# Substitutions in an antibody Fv directed at a DUF1330 domain-containing protein

The target was a DUF1330 domain-containing protein from Caulobacteraceae.

Target sequence: MTDTPTAKAYVINEIVVTDPDRYAEYAALAKPTVEAFGGRYMVRGGAGQALVGEPPAARIVVLEFPDRPTALAWRASPDYQAALRIREAASTSRVYVVDGV

Starting Fv, numbered sequentially along each chain: VH: EVQLLESGGGLVQPGGSLRLSCAASGFILGDYSMSWVRQAPGKGLELVSDIDYYEDEEATYYSDSVKDRFTISRDDSKNTLYLQMNSLRAEDTAVYYCTVNFALKLAYWGQGTLVTVSS VL: DIQLTQSPSSLSASVGDRVTITCRASQSISVSIFNIVHWYQQKPGKAPKLLIYRVSLLQSGVPSRFSGSGSGTDFTLTISSLQPEDFATYYCQHSSLYSSTFGGGTKVEIK

Backbone model:
């Protein structure tokens, strides 16, 4: 019997920061929650450059998790949700999850 | 195989300076929070300093006992953490450990380097 | 900062004994990812080694004879059947985002 590796999941954040000090507070709280769920930062707030079409949001954060259920459990976790309330007061964003290969 | 190797300790007179190094292998040091923890002879453990990132921002922490005298830094191209220690005092005598702070736990430790501050 | 008081400061025990070490916090700890208690083992001349994290979870490679528990101000480390390799000093740690404090240590010696 062989196990097939589960595809990684990527949480993609397109962020416009409106209160940089509050956002920095969020970022410090968020990192240990990501690590606790086995996640890691693949893109740490880099700006995008449009190659075709409209430019992306000024700030891109990409998180990698072991799988989609883990990413969703992290997102729903009480500790992350507490941090998220700070982020929501300090930014606007579009956030979605996709599977890798 | 995660490895942390401290160096740069030694005997120094009060008021002197030393720079400690911690060479990391088996992982990318810049992806993690890194700490210096010290232990005076026969005593317990004390957090000295920490360096981390929060997305694209870098943050440092210093205990009150070393603030304004010690500077934590890192060189990502060499995968190495540093502790610059200035204005050393007798009470800074300790074994200094380099550690990885992951999810707020100190999971990996080096073997330590001894700093002795005496006349 | 939260101060941690360990007790006892030392103890003597025989192989096979059940050993309990306590760690008392100066104020109540609401255990979460942001407010955590860990336990470390340190043998003479060696670096500390993470044993228990988040109060009760065993670090990879740690034998199941080690266990942790506690809440509020009182936390314990238990060794259910002491082995020769367990003679060491044990430290509790409170960790938060901006602060890390250690207990004073408990030395476990062979009787």
């Amino acid at each position: 019997m062989t196990d097939t590796p589960t595809a990684k999941a990527y949480v993609i954040n397109e962020i416009v920061v409106t209160d940089p000090d509050r956002y920095a507070e969020y970022a410090a709280l968020a990192k240990p929650t990501v690590e606790a769920f086995g996640g890691r930062y693949m893109v740490r707030g880099g700006a995008g450059q449009a190659l075709v079409g409209e430019p992306p949001a000024a700030r891109i954060v990409v998180l990698e998790f072991p799988d989609r259920p883990t990413a969703l459990a992290w997102r729903a976790s009480p500790d992350y949700q507490a941090a998220l309330r700070i982020r929501e007061a300090a930014s606007t964003s579009r956030v979605y999850v996709v599977d890798g290969v | 195989e995660v490895q942390l190797l401290e160096s740069g300790g030694g005997l120094v007179q009060p008021g002197g300076s030393l720079r400690l190094s911690c060479a990391a292998s088996g992982f990318i040091l810049g992806d993690y929070s890194m700490s210096w923890v010290r232990q005076a002879p026969g005593k317990g453990l004390e957090l000295v300093s920490d360096i981390d990132y929060y997305e694209d921002e870098e943050a440092t922490y210093y205990s009150d006992s070393v603030k304004d005298r010690f500077t934590i830094s890192r060189d990502d191209s060499k995968n190495t953490l540093y502790l610059q220690m200035n204005s050393l005092r007798a009470e800074d005598t300790a074994v200094y450990y380099c550690t990885v702070n992951f999810a707020l736990k100190l999971a990996y430790w080096g073997q330590g380097t001894l700093v002795t501050v005496s006349s | 900062d939260i101060q941690l008081t360990q007790s006892p400061s030392s103890l003597s025990a025989s192989v096979g004994d059940r050993v309990t070490i306590t760690c008392r916090a100066s104020q109540s700890i609401s255990v979460s990812i942001f407010n955590i208690v860990h336990w470390y083992q340190q043998k003479p001349g060696k670096a500390p080694k993470l044993l228990i994290y988040r109060v009760s979870l065993l670090q990879s490679g740690v034998p199941s004879r080690f266990s942790g528990s506690g809440s509020g101000t009182d936390f314990t480390l238990t060794i259910s059947s002491l082995q020769p390799e367990d003679f060491a000093t044990y430290y509790c740690q409170h960790s938060s985002l901006y602060s890390s404090t250690f207990g004073g240590g408990t030395k476990v010696e062979i009787k």

All structures and effects on binding described here were computed predictions, not laboratory measurements.

## Step 1: VH Asp56→Glu

With VH Asp56→Glu in CDR-H2, affinity was predicted to decrease sharply, and the starting design remained the running best. The aspartate had formed a salt bridge with target Arg59, while its backbone hydrogen-bonded to that of target Arg44. The variant could not be placed reliably on the target. Because glutamate kept the charge, its extra methylene group may have been incompatible with the spacing of these strand residues.

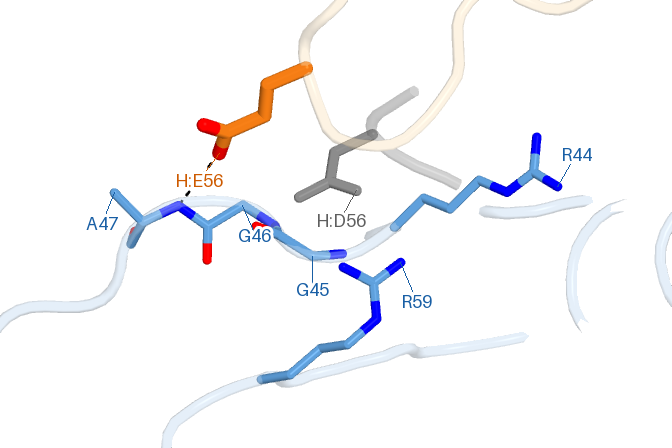
VH Asp56→Glu near target Arg44 and Arg59, with the old side chain in gray, the new one in orange and target residues in blue. Throughout, dashed lines are the polar contacts of just the one model drawn; only those that persist from model to model count as bonds in the text.

## Step 2: VH Glu55→Gln

The binder bearing VH Glu55→Gln was predicted to hold the target far less well than the running best and was set aside. This CDR-H2 glutamate had rested against target Tyr23 and Ala27, hydrogen-bonded to that tyrosine and paired with target Arg59. No dependable complex emerged for the variant. Glutamine has nearly the same shape but is neutral, which suggested that the negative charge mattered.

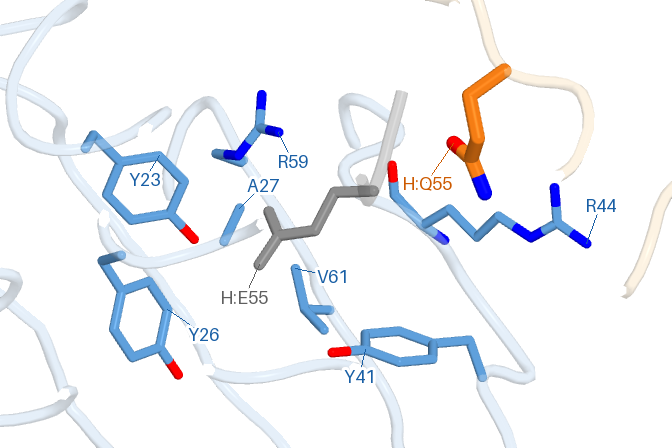
VH Glu55→Gln, overlaid on the earlier design's pose, with target Tyr23, Ala27 and Arg59.

## Step 3: VH Asp31→Ile

For the VH Asp31→Ile variant, predicted affinity fell steeply relative to the running best, and the substitution was dropped. The CDR-H1 aspartate had only grazed target Lys31 and Arg44, and the variant's binding mode was uncertain, so direct contacts did not explain the loss. A branched hydrocarbon may have been poorly suited to these charged surroundings.

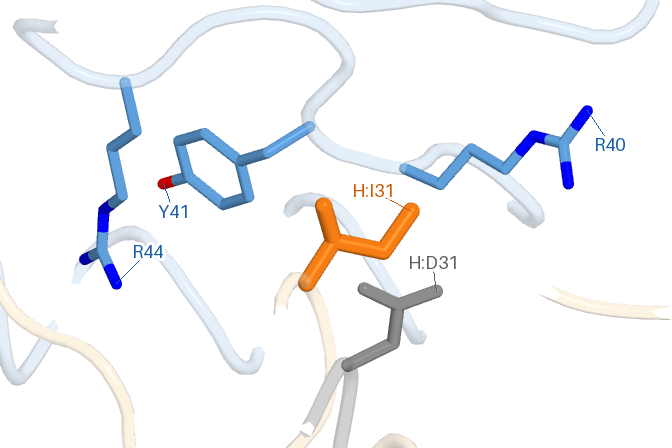
VH Asp31→Ile with target Arg40, Tyr41 and Arg44.

## Step 4: VL Leu97→Glu

VL Leu97→Glu was expected to make the Fv a much looser binder than the running best and was not kept. The CDR-L3 leucine had covered target Ala28, Leu29 and Pro32, a nonpolar helical patch. Although the variant gave no trustworthy structure of the complex, a plausible cost was the removal of water from a carboxylate against a surface offering no compensating charge.

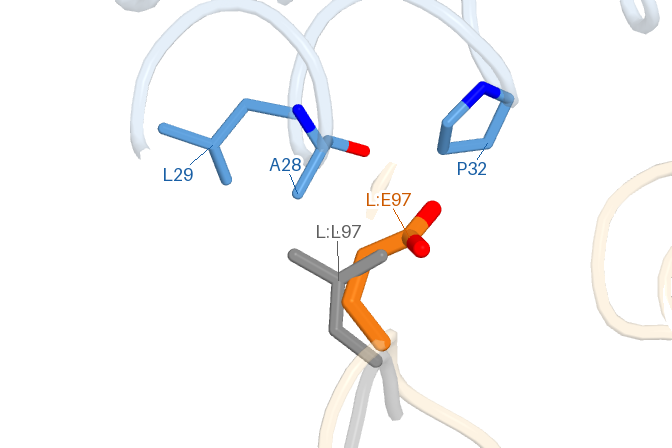
VL Leu97→Glu, overlaid on the earlier design's pose, with target Ala28, Leu29 and Pro32.

## Step 5: VH Asp31→Arg

With VH Asp31→Arg, affinity was predicted to decrease, leaving the running best unchanged. Whereas the aspartate had lain at the fringe of target Lys31 and Arg44, the arginine leaned on target Met42 and brought its positive charge close to target Arg40. Elsewhere, hydrogen bonds from VH Tyr53 to target Lys31 and from VH Glu55 to target Tyr23 disappeared, as did the contact of VH Tyr54 with target Ala28.

Repulsion and a disturbed CDR-H2 probably contributed. Neutral isoleucine had fared even worse, however, so polarity or shape seemed to matter here as well as charge.

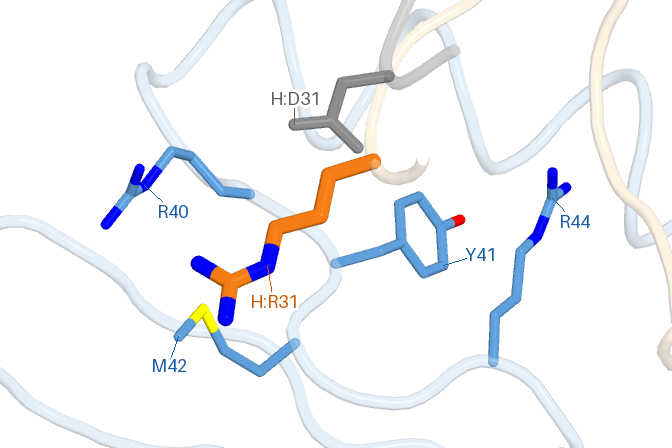
VH Asp31→Arg with target Arg40, Met42 and Arg44.

## Step 6: VL Ser32→Tyr

The binder bearing VL Ser32→Tyr was modelled as binding far more weakly than the running best and was discarded. The CDR-L1 serine had made only glancing contact with target Asp79, and the variant's position on the target was unresolved. The contacts offered no clear cause, although an aromatic ring may have been too bulky for this part of the loop.

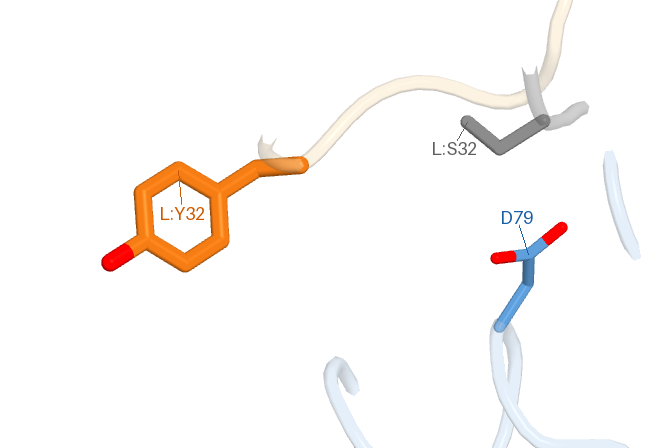
VL Ser32→Tyr, overlaid on the earlier design's pose, with target Asp79.

## Step 7: VH Leu104→Gln

For the VH Leu104→Gln variant, computed affinity fell far below that of the running best, so leucine was retained. This CDR-H3 side chain had lain against the ring of target Pro32. No reliable arrangement was found with glutamine. A proline ring offers an amide no hydrogen-bonding partner, so the substitution probably gave up hydrophobic contact without a polar gain.

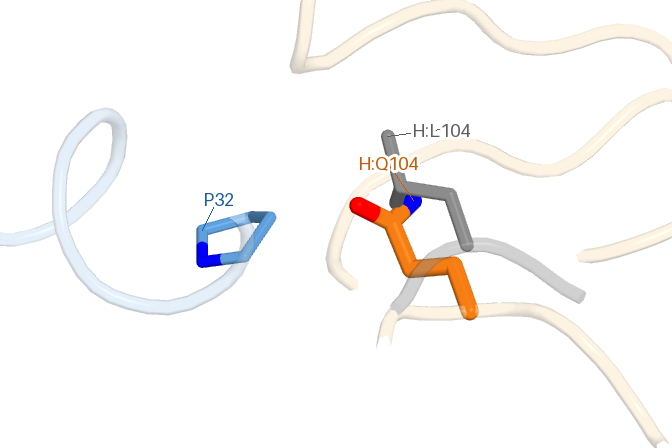
VH Leu104→Gln with target Pro32.

## Step 8: VH Ser33→Gly

VH Ser33→Gly was predicted to make the Fv a tighter binder, and the variant became the running best. Serine and glycine at this CDR-H1 position both merely brushed target Lys31, so the contacts did not account for the gain. Removing the side chain may have relieved crowding or allowed a more favorable backbone conformation.

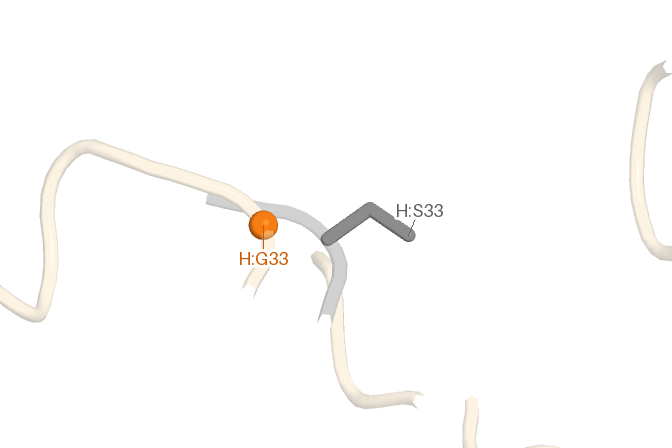
Close-up of VH Ser33→Gly, with no target residue near enough to be drawn.

## Step 9: VL Tyr98→Ile

With VL Tyr98→Ile, affinity was expected to stay about level with the running best, and the substitution was not adopted. The CDR-L3 tyrosine had just reached target Ala28, whereas isoleucine made no persistent contact. VH Tyr54 meanwhile gained contact with target Ala24 and lost it with target Lys31. The ring at VL position 98 therefore appeared to contribute little.

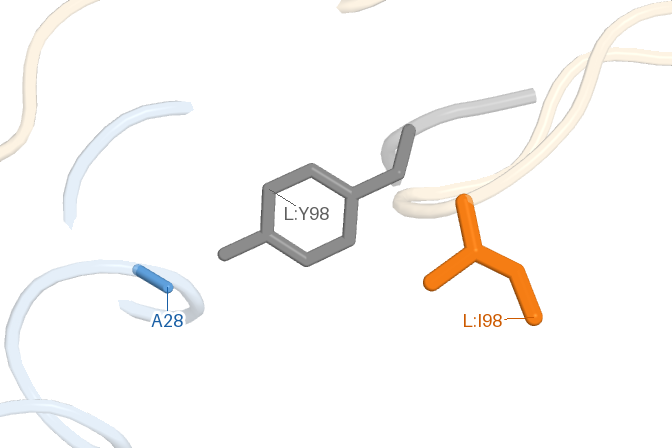
VL Tyr98→Ile with target Ala28.

## Step 10: VH Asp56→Gln

The binder bearing VH Asp56→Gln was predicted to grip the target far less well than the running best and was rejected. Glutamine preserved the main-chain hydrogen bond with target Arg44 and settled against target Gly45, but the salt bridge to target Arg59 was gone. Together with the glutamate result, this suggested that the site favored a short acidic side chain, and that the backbone bond alone was insufficient.

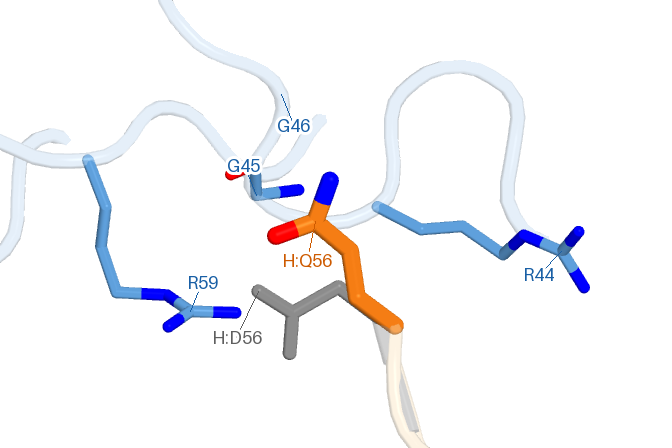
VH Asp56→Gln with target Arg44, Gly45 and Arg59.

## Step 11: VH Asp52→Tyr

For the VH Asp52→Tyr variant, predicted affinity dropped sharply, and the running best stood. The CDR-H2 aspartate had formed a salt bridge with Lys31 on a target helix. The variant yielded no credible binding geometry. Tyrosine both removed the countercharge to the lysine and added considerable bulk, and either change could have been responsible.

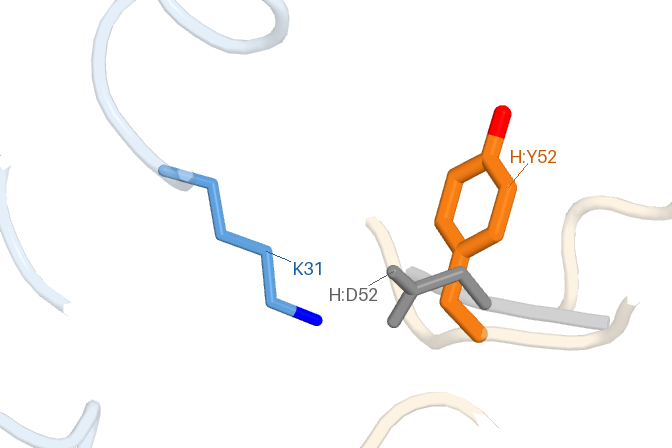
VH Asp52→Tyr, overlaid on the earlier design's pose, with target Lys31.

## Step 12: VH Gly33→Thr

VH Gly33→Thr was computed to give a much looser binder than the running best, so glycine stayed. The glycine had made marginal contact with target Lys31, and the threonine variant could not be positioned with confidence. Predicted binding thus declined from glycine through serine to β-branched threonine, consistent with a shortage of room in this part of CDR-H1.

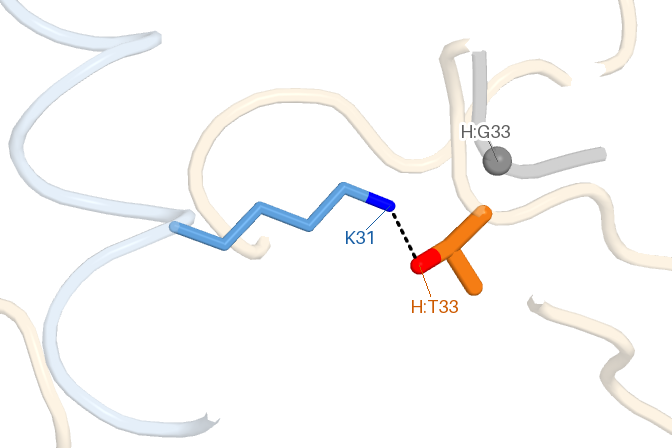
VH Gly33→Thr with target Lys31.

## Step 13: VL Ser30→Arg

With VL Ser30→Arg, affinity was predicted to remain about the same, and the running best was not replaced. Neither residue engaged the target consistently from this CDR-L1 position. The added size and charge were presumably tolerated because they lay outside the interface.

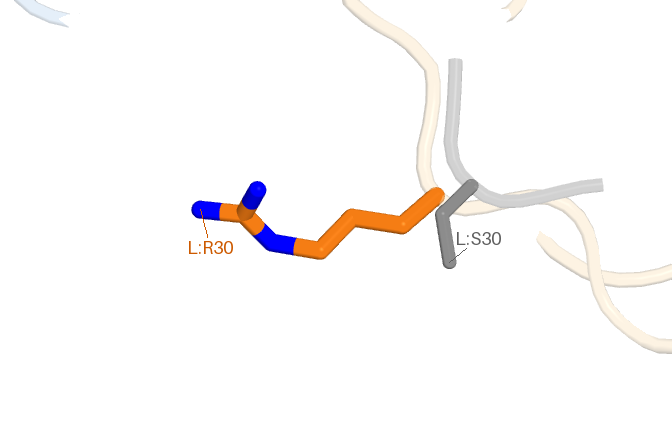
Close-up of VL Ser30→Arg, with no target residue within drawing range.

## Step 14: VH Glu55→Trp

The binder bearing VH Glu55→Trp was expected to bind far more weakly than the running best and was not carried forward. Tryptophan pressed against target Tyr23, Gly45, Arg59 and Val61, but lacked the glutamate's hydrogen bond to target Tyr23 and salt bridge to target Arg59. Backbone hydrogen bonds from VH Gly30 to target Arg44 and from VH Tyr53 to target Lys31 were also lost, along with the contact of VH Tyr54 with target Ala27.

As with glutamine, the missing carboxylate was a likely cause. The large ring may additionally have displaced neighboring residues.

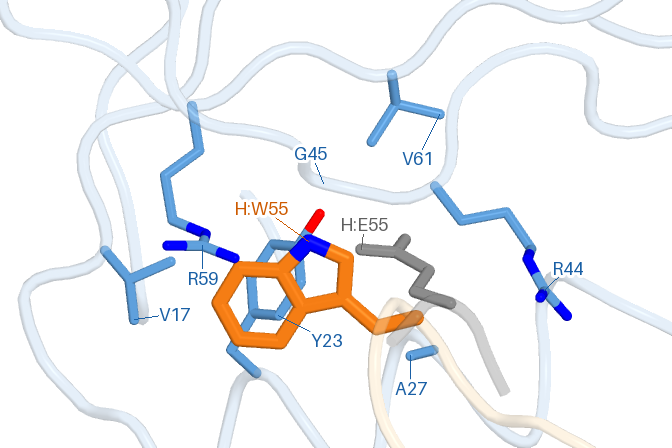
VH Glu55→Trp with target Tyr23, Gly45, Arg59 and Val61.

## Step 15: VL Phe34→Leu

For the VL Phe34→Leu variant, predicted affinity rose, and this design, which also carried VH Gly33, became the running best. In CDR-L1, leucine met the same target residues as phenylalanine had: Leu29, Pro32, Thr33 and Asp79. The adjacent VL Ile33 newly reached target Phe37, while VH Gly30 lost its backbone hydrogen bond to target Arg44 and VL Leu97 lost contact with target Pro32.

The smaller, still hydrophobic side chain may have let the loop fit the helical surface more closely, outweighing those losses.

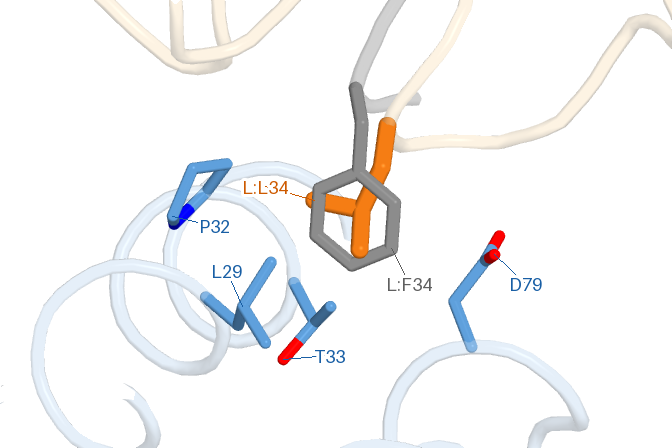
VL Phe34→Leu with target Leu29, Pro32, Thr33 and Asp79.

## Step 16: VH Phe102→Tyr

VH Phe102→Tyr was predicted to leave binding neither appreciably tighter nor looser than in the running best, and phenylalanine was kept. Both rings lay against target Glu35 from CDR-H3, and tyrosine added a hydrogen bond to that residue's backbone. The new bond may only have repaid the cost of taking the hydroxyl out of water.

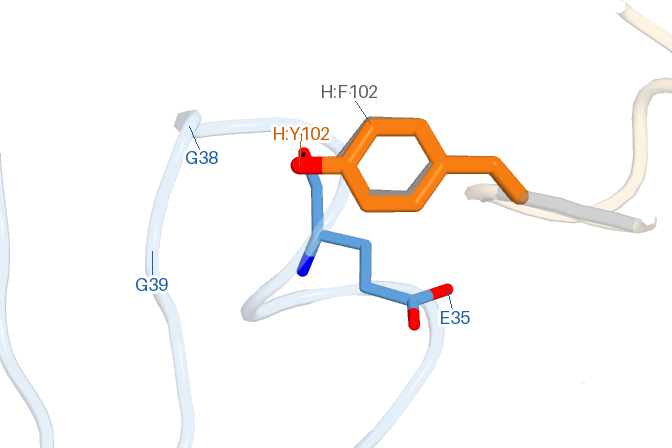
VH Phe102→Tyr with target Glu35, Gly38 and Gly39.

## Step 17: VH Tyr53→Ile

With VH Tyr53→Ile, affinity was predicted to decrease greatly, and the running best was retained. The CDR-H2 tyrosine had rested on target Arg44 and made a backbone hydrogen bond to target Lys31. Isoleucine still touched the arginine, but its backbone hydrogen bond went to that residue instead of the lysine. This suggested a shift in the loop, and a branched aliphatic group may also have matched arginine less well than a flat aromatic ring.

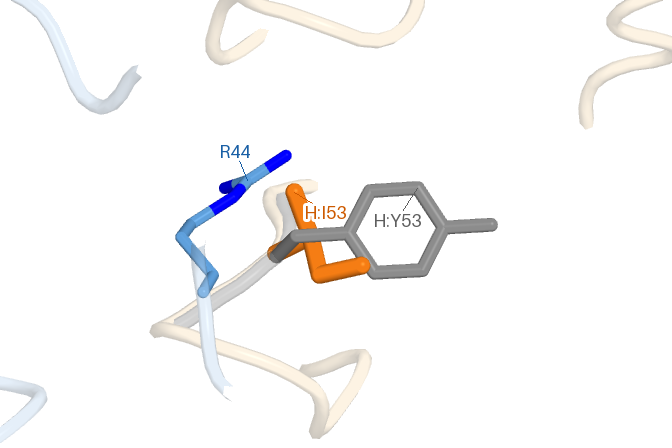
VH Tyr53→Ile with target Arg44.

## The resulting design

The overall best design combined VH Ser33→Gly with VL Phe34→Leu. It was predicted to bind far better than the starting Fv, and its interface was modelled with confidence.

Final sequence: VH: EVQLLESGGGLVQPGGSLRLSCAASGFILGDYGMSWVRQAPGKGLELVSDIDYYEDEEATYYSDSVKDRFTISRDDSKNTLYLQMNSLRAEDTAVYYCTVNFALKLAYWGQGTLVTVSS VL: DIQLTQSPSSLSASVGDRVTITCRASQSISVSILNIVHWYQQKPGKAPKLLIYRVSLLQSGVPSRFSGSGSGTDFTLTISSLQPEDFATYYCQHSSLYSSTFGGGTKVEIK

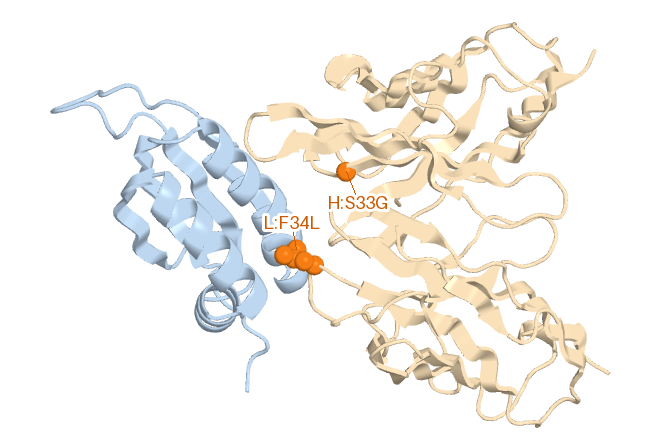
The whole final complex, with the target in pale blue, the binder in pale orange and the side chains that differ from the start as orange spheres.

## What the predictions favored

The predictions favored an acidic CDR-H2 facing the target's basic residues, with VH Asp52 paired to target Lys31, and VH Glu55 and Asp56 to target Arg59. Reach appeared to matter alongside charge, since even glutamate could not replace VH Asp56. Aromatic residues completed this region, with VH Tyr53 against target Arg44 and VH Tyr54, which was never varied, against target Ala27, Ala28 and Lys31.

The target's helical surface from Ala28 to Phe37 was met by nonpolar side chains: VH Ala103 and Leu104, and VL Ile33, Leu34 and Leu97. Leucine was preferred to phenylalanine at VL position 34, while phenylalanine and tyrosine served about equally at VH position 102. At the margins, the preferred residues among those tried were VH Gly33, VH Asp31 and VL Ser32. The substitutions at VL positions 30 and 98 made little difference.

The predictions argued against neutralizing or enlarging the CDR-H2 acids, replacing the VH Tyr53 ring with a branched chain, and putting polar groups in place of VH Leu104 or VL Leu97. They also disfavored a hydrophobic or basic residue at VH position 31 and added bulk at VH position 33 or VL position 32, even though these sites had made little direct contact with the target when varied.